# Designing a minibinder against a HEPN domain-containing protein

The target was a HEPN domain-containing protein from Actinomycetes.

Target sequence: MPVDDLIRRVAVDRLELSATHLSAADHLLRESRFRMCVGRFYYAMYHVARAAAFVAFRGDDYERHAVLPQNLPSDLRDVDALSQDLQFARLLRNDADYDPYPASDQVWEADARGLSATASSFCAVVEQFVRSELESGI

Starting minibinder: MIEKLLEEFEEEVKDVTDTDEFVAKLKEFVAKLVEAAEETGKWAAFVDAVDDANEFYRERNPGFGKSVSQRELLEN

The two are predicted to dock like this:
Amino acid sequence: MPVDDLIRRVAVDRLELSATHLSAADHLLRESRFRMCVGRFYYAMYHVARAAAFVAFRGDDYERHAVLPQNLPSDLRDVDALSQDLQFARLLRNDADYDPYPASDQVWEADARGLSATASSFCAVVEQFVRSELESGI
Amino acid sequence: MIEKLLEEFEEEVKDVTDTDEFVAKLKEFVAKLVEAAEETGKWAAFVDAVDDANEFYRERNPGFGKSVSQRELLEN
């Protein structure tokens, strides 16, 4: 398989996964499922960021989400802010998954709504980068 | 399907310490993953499985310094 074909197929699949997670997160947020939507917002950001890394590094991207916030492509507009947003989202998802006191969903409302705005902006900017890279003939 | 291929690969390489032997087996594994991804459309899962295979080997072989990317495996 040609490398450029691999890059396109992987990037397209991750953009679709990103959109699916973002849609699921938006549904959970509308249902006031604040803690649950945090993970979905993070994974929407994660998949589009993985797509960006994969196309920018020509199929030699970094391992899973443990490393990714530090290695976003330098050609992204405001890349340092995007890296901070992704790292914050990852830490918030970790807190949501591992909080030993899961009793009150309401304490998550402010974080969930803030992350919704962050994720929507992040995904839009990074998806445009991915699609631009695919169009320029990677 | 891809998860089962990874489990079989991990069993196959669990005791492999020779990097050249690992790379040869990884190339065979990637060929099987490409067939699975073409059938299912799950190309993100393809990438994740290759990442997991490299990490599995690195955990057992600390001298293995650099993951072998999907790009390197498909070009060679």

All structures and outcomes here were computed by structure prediction, not measured in an experiment.

## Helix 4 and the target's N-terminal end

Round 1 introduced Glu28Ala and Gln70Phe into the binder, and the modelled interface improved greatly. Position 28, in helix 2, had no lasting contact before or after. In helix 4, Gln70 had only grazed the target's Leu6 and Gly59, whereas Phe70 rested against its Leu6 and Phe54. An aromatic ring suits that hydrophobic patch and is the likelier cause, though the changes were not tested apart. The binder's Val34 and Leu74 also reached the target's Met1. This design became the parent, the running best on which further changes were made.

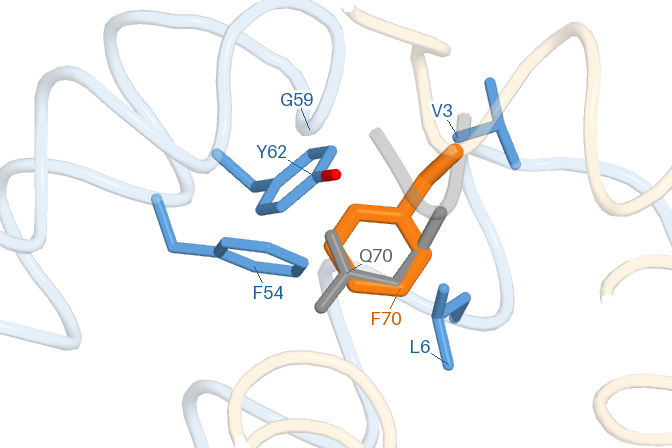
Gln70Phe near the target's Leu6, Phe54 and Gly59, with the old side chain gray, the new one orange and target residues blue. These views use one predicted model apiece and draw its polar contacts as dashes; only those that persist from model to model count as bonds in the text.

## Helix 3 and its neighbors

Round 2 paired Trp43Gln with Ser67Thr, and the modelled interface deteriorated sharply. No reliable binding pose emerged. In the parent, Trp43 of helix 3 lay across the target's Met1, Leu6, Arg9 and Val10, and its backbone hydrogen-bonded to the target's Asp13. Loop residue Ser67 only brushed the target's Glu63, so replacing the broad indole ring with a polar amide probably mattered more.

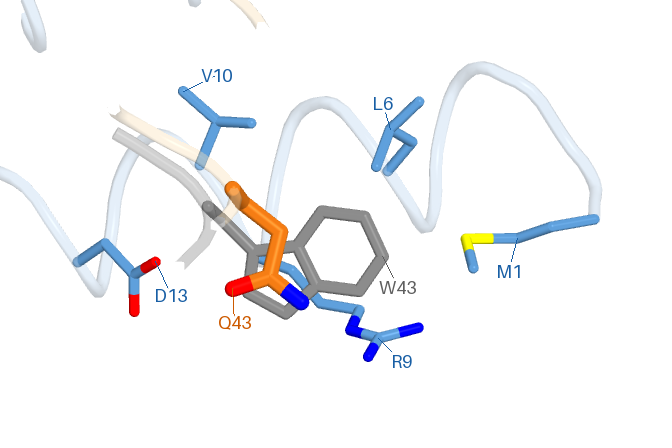
Trp43Gln beside the target's Met1, Leu6, Arg9, Val10 and Asp13.

With Ala44Lys and Arg71His in round 3, the modelled interface deteriorated badly, and the binder could not be placed with confidence. Ala44, in helix 3, had sat against the target's Arg14 with a backbone hydrogen bond to its Asp13. Arg71, in helix 4, had leaned on the target's Val3. A long, positive lysine may fit poorly beside an arginine, but either change could be responsible.

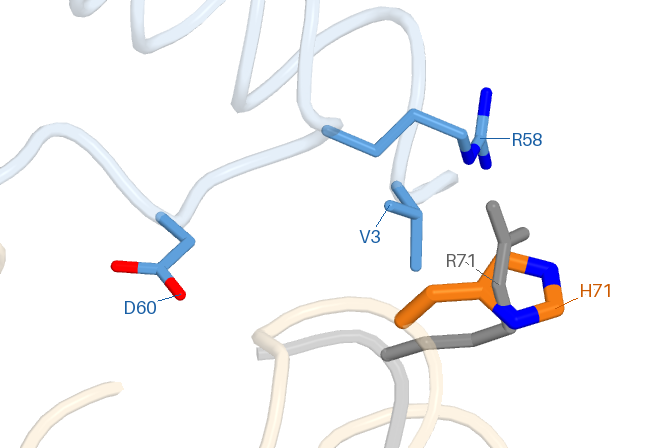
Arg71His near the target's Val3, Arg58 and Asp60.

## The loop before helix 4 and the surrounding helices

Round 4 tried Ser67Asn and Val68Leu, which left the modelled interface about the same. In this loop, Asn67 turned a glancing contact with the target's Glu63 into a hydrogen bond. Position 68, previously unengaged, gained a backbone hydrogen bond to the target's Tyr62. Such bonds may gain little where they compete with water, and the parent was kept.

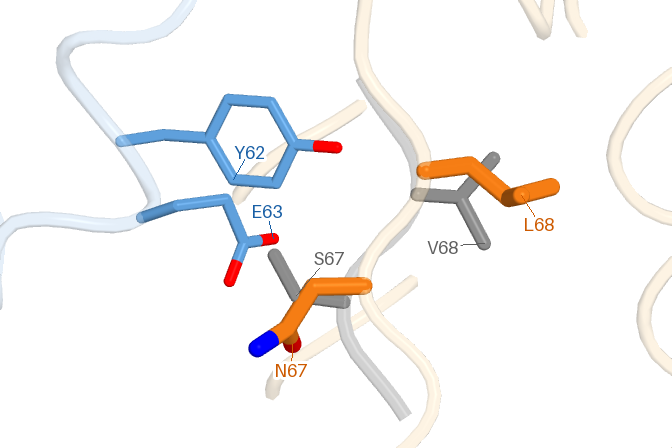
Ser67Asn and Val68Leu by the target's Tyr62 and Glu63.

Phe70Val and Arg71Tyr, in round 5, made the modelled interface deteriorate steeply. Tyr71 still met the target's Val3, but Val70 hardly reached its Leu6 and lost Phe54. The binder's Val34 and Leu74 also let go of the target's Met1. Valine seems too short for this patch, although the tyrosine may share the blame.

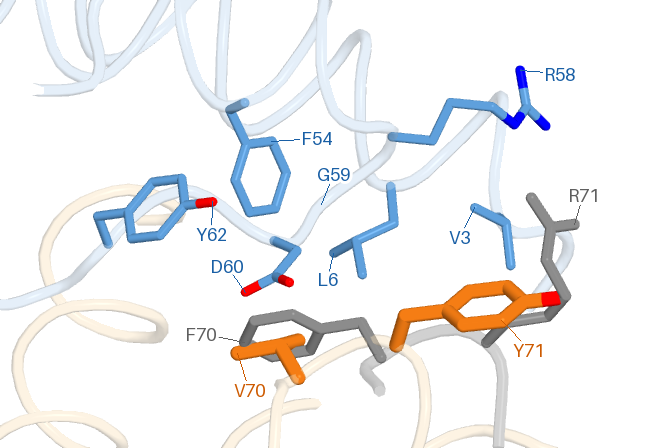
Phe70Val and Arg71Tyr near the target's Val3, Leu6 and Phe54.

After Arg58Val and Ser67Phe in round 6, the modelled interface was essentially unchanged. Helix 3 lost the salt bridge from the binder's Arg58 to the target's Glu63, while Phe67 settled against the target's Tyr62. Either the bridge was dispensable or the new ring compensated for it. Neither change was carried forward.

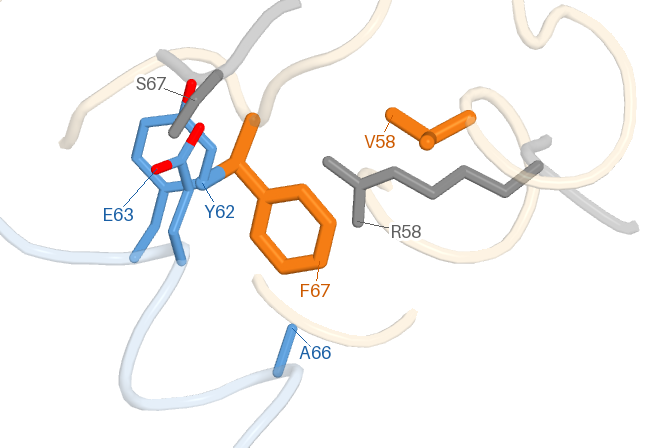
Ser67Phe and Arg58Val near the target's Tyr62, Glu63 and Ala66.

## The hydrophobic and charged contacts of helices 3 and 4

Round 7 combined Trp43Phe with Ala44Gly, and the modelled interface deteriorated severely. The prediction settled on no dependable pose. Phenylalanine offers less surface than tryptophan to the target's Met1, Leu6, Arg9 and Val10. Glycine removes the methyl group beside the target's Arg14 and tends to loosen helices, so both changes may have hurt.

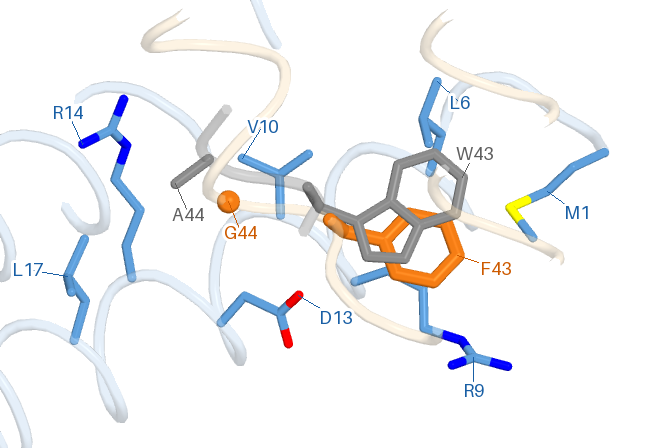
Trp43Phe and Ala44Gly facing the target's Leu6, Val10, Asp13 and Arg14.

Asp48Val and Arg71Phe followed in round 8, with a large deterioration of the modelled interface. Again the binder's placement was uncertain. Asp48, in helix 3, had formed a salt bridge with the target's Arg14, which valine cannot do. The effect of that loss cannot be separated from swapping the binder's flexible Arg71 for a rigid ring beside the target's Val3.

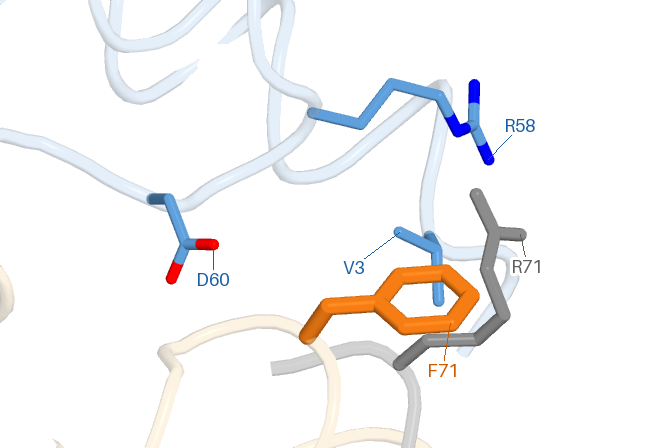
Arg71Phe near the target's Val3, Arg58 and Asp60.

In round 9, Asp51Asn and Phe70Asp caused the modelled interface to deteriorate drastically, leaving no trustworthy pose. The first neutralized the helix 3 partner in a salt bridge with the target's Arg50. The second put a charge where a ring had covered the target's Leu6 and Phe54. Both plausibly worked against the local chemistry.

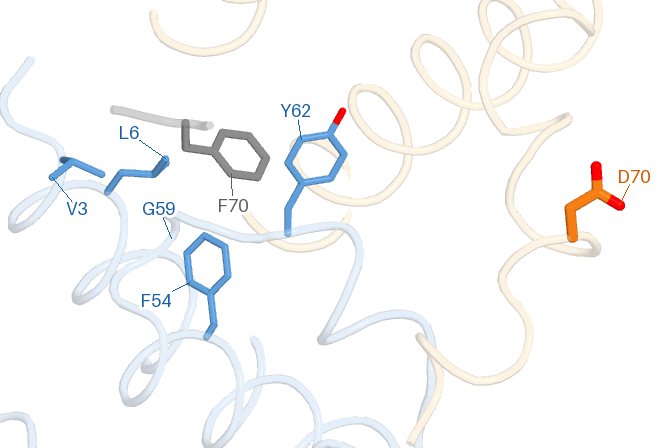
Phe70Asp, laid onto the parent's pose, near the target's Leu6 and Phe54.

Round 10 brought Arg58Met and Arg71Tyr, and the modelled interface deteriorated considerably. Met58 gave up the salt bridge to the target's Glu63. Tyr71 kept its contact with the target's Val3 and added hydrogen bonds to the target's Asp4 and Arg58. However, the binder's Trp43 lost the target's Val10 and Asp13. Since round 6 tolerated losing the same bridge, the tyrosine is the stronger suspect, perhaps drawing the binder out of position.

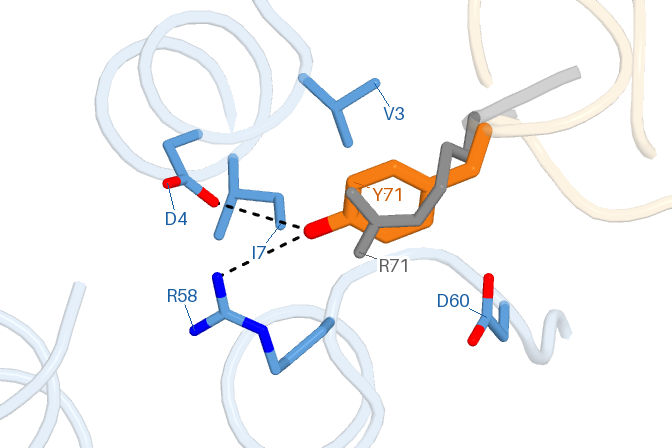
Arg71Tyr among the target's Val3, Asp4, Arg58 and Asp60.

## Around the target's Met1 and Asp13

When round 11 applied Val34Trp and Arg58Val, the modelled interface deteriorated markedly. Trp34, in helix 2, touched the target's Met1 as valine had, and Val58 made no lasting contact. Helix 4 gained contacts, but binder positions 43 and 44 both lost their backbone hydrogen bonds to the target's Asp13. Val58 had been tolerated in round 6, which suggests that the bulky tryptophan displaced helix 3.

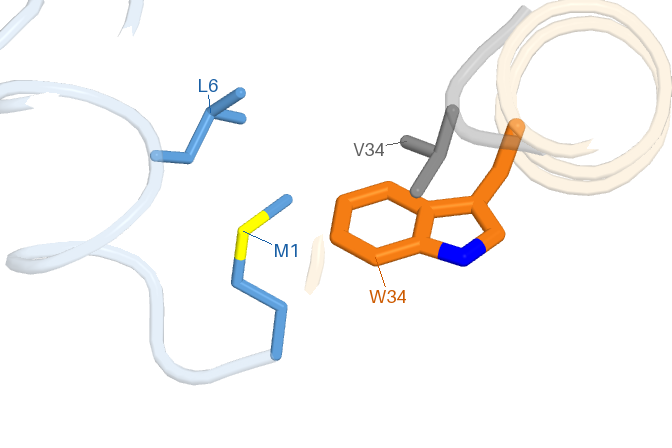
Val34Trp beside the target's Met1 and Leu6.

Round 12 tested Ala44Ile and Leu74Ile, and the modelled interface deteriorated, though less dramatically. Ile44 touched the target's Asp13 and Arg14, but both it and the binder's Trp43 lost their backbone bonds to Asp13. In helix 4, Ile74 retained the target's Val3 and Leu6 while losing Met1. The larger side chain at 44 may have held the backbone too far away.

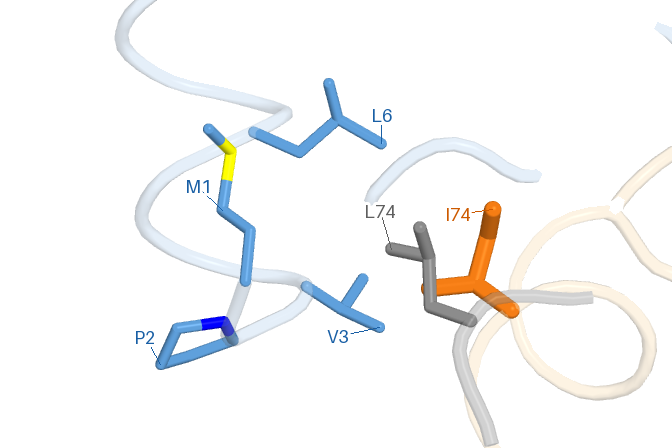
Leu74Ile near the target's Met1, Pro2, Val3 and Leu6.

The modelled interface deteriorated heavily with Gly41Arg and Trp43Met in round 13. Loop position 41 only skimmed the target's Asp13 as either residue, so the arginine gained no salt bridge. Met43 preserved most of the tryptophan's contacts but lost the target's Met1, as did the binder's Leu74. A slender chain may cover this surface less well, and removing glycine may have strained the loop.

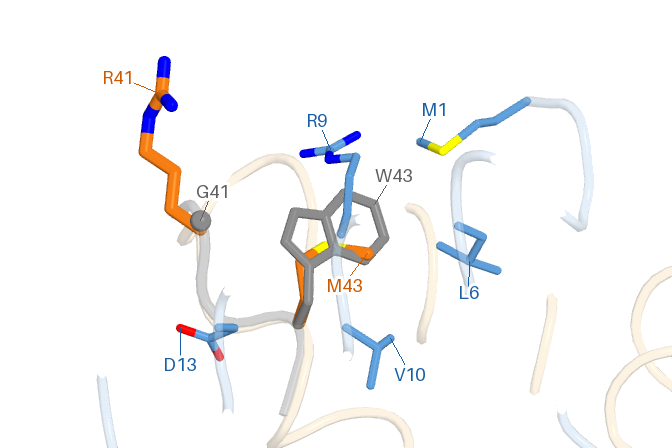
Trp43Met and Gly41Arg near the target's Met1, Leu6, Arg9, Val10 and Asp13.

## The target-facing side of helix 3 and its flanks

Round 14 made the changes Asp48Phe and Ser67Phe, and the modelled interface deteriorated substantially. Neither ring found a steady partner, and the salt bridges to the target's Arg14 and Glu63 disappeared. Phe67 had been tolerated in round 6, so the missing negative charge at binder position 48 is the likelier explanation.

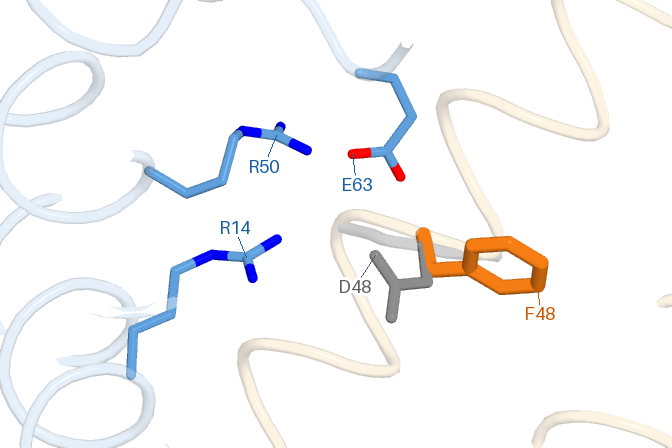
Asp48Phe near the target's Arg14, Arg50 and Glu63.

Trp43Asp and Arg71His came in round 15, and the modelled interface deteriorated so far that no credible pose remained. Aspartate is small and charged, a poor substitute for a ring lying on the target's Met1, Leu6 and Val10. Histidine also shortened the side chain that had met the target's Val3, so the cause may be shared.

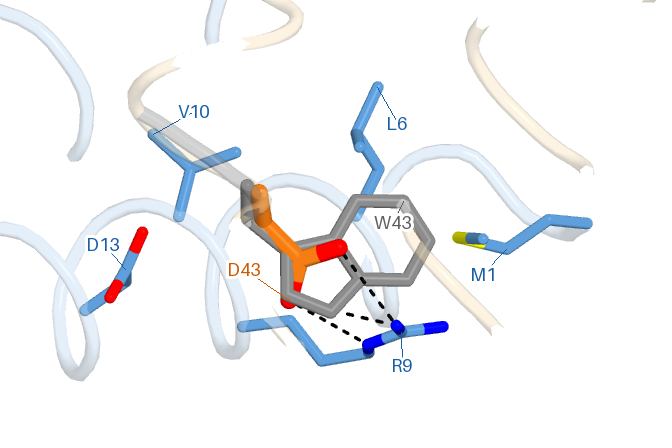
Trp43Asp facing the target's Met1, Leu6, Arg9, Val10 and Asp13.

For round 16, Ala44Val and Arg71Met, the modelled interface deteriorated strongly. Met71 still touched the target's Val3, and Val44 met its Asp13, Arg14 and Leu17. Yet the backbone bonds from binder positions 43 and 44 to Asp13 vanished, as with isoleucine. Extra hydrophobic contact apparently could not replace that close approach.

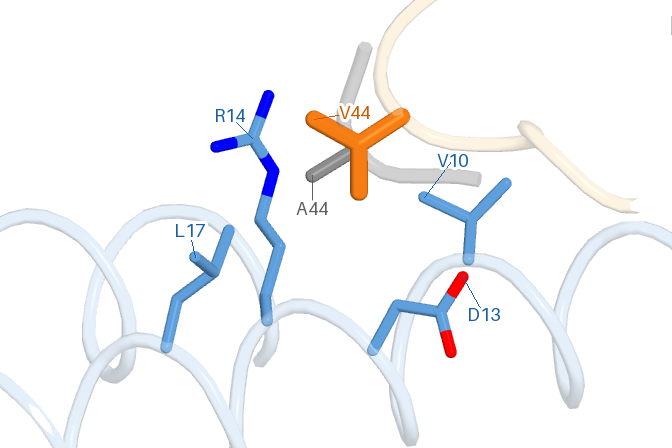
Ala44Val beside the target's Val10, Asp13, Arg14 and Leu17.

Round 17 joined Lys42Val to Arg71Met and produced a major deterioration of the modelled interface, with no convincing pose. Loop residue Lys42 had only a marginal contact with the target's Asp13, and methionine had reached the target's Val3 in the previous round. The contacts do not explain this result, although both changes removed positive charge near acidic target residues.

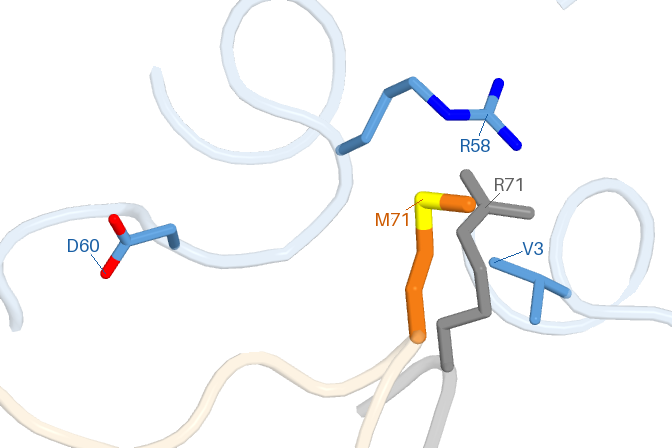
Arg71Met near the target's Val3, Arg58 and Asp60.

In round 18, Glu38Ser and Phe46Leu were made together, and the modelled interface improved. Glu38, in helix 2, had just brushed the target's Arg9, while Ser38 made no lasting contact. In helix 3, Leu46 lay against the target's Leu6 as phenylalanine had. The smaller residues may have allowed a closer fit, but the contacts show no clear reason. Both changes passed into the new parent.

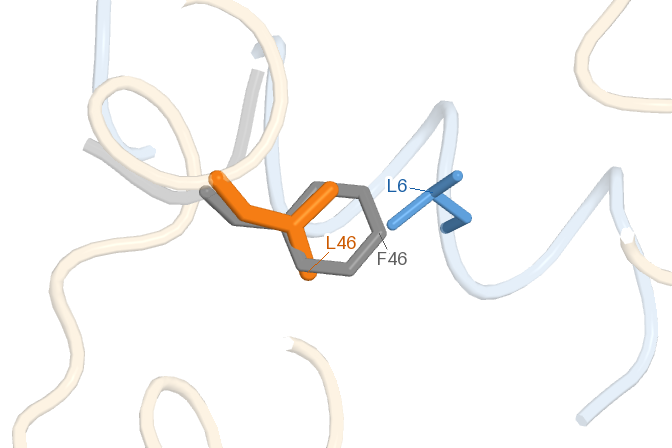
Phe46Leu beside the target's Leu6.

Round 19 added Ala44Met and Arg58Lys to that parent, and the modelled interface deteriorated greatly. Lys58 formed a salt bridge with the target's Glu63, which arginine had only grazed in this parent, and Met44 reached the target's Leu17. But the backbone bonds to the target's Asp13 were lost again, and the binder's Trp43 slipped off the target's Leu6 and Val10. Crowding at position 44 is the probable cause.

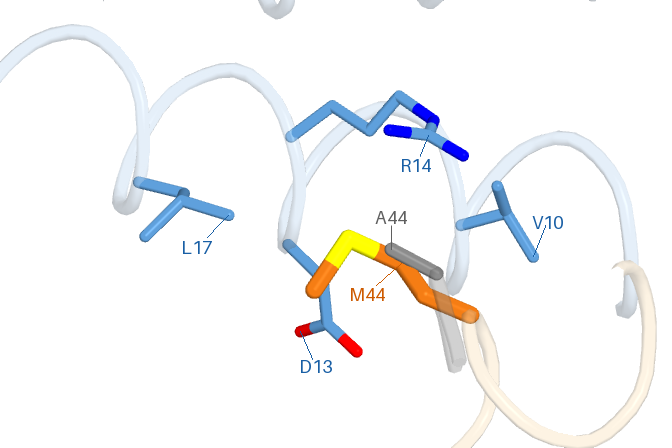
Ala44Met beside the target's Val10, Asp13, Arg14 and Leu17.

## What this target wants from a binder

The best design came from round 18 and carried Glu28Ala, Glu38Ser, Phe46Leu and Gln70Phe. Its modelled interface was confidently predicted and greatly improved over the start.

Final sequence: MIEKLLEEFEEEVKDVTDTDEFVAKLKAFVAKLVEAASETGKWAALVDAVDDANEFYRERNPGFGKSVSFRELLEN

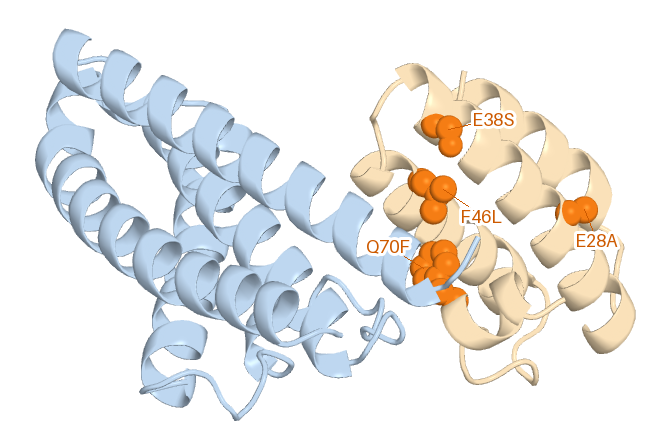
The whole final complex, with the target pale blue, the binder pale orange and the side chains that differ from the start as orange spheres.

The predictions favor hydrophobic coverage of the target's Met1, Val3, Leu6, Val10 and Phe54. Large aromatic rings at binder positions 43 and 70, tryptophan and phenylalanine, provided this with support from Val34, Leu46, Val47 and Leu74. They also favor alanine at 44, where the backbones of positions 43 and 44 hydrogen-bond to the target's Asp13. Negative charges at 48 and 51 complete the interface by pairing with the target's Arg14 and Arg50.

The predictions argue against smaller or polar replacements for either ring, extra bulk at 34 or 44, and loss of those aspartates. Arg71 also seems worth keeping: it was not a main contact in the final model, but every variant replacing it fared much worse. Positions 58, 67 and 68 looked more tolerant, though new contacts there brought no predicted gain. Because changes always came in pairs, these preferences for individual positions remain inferences.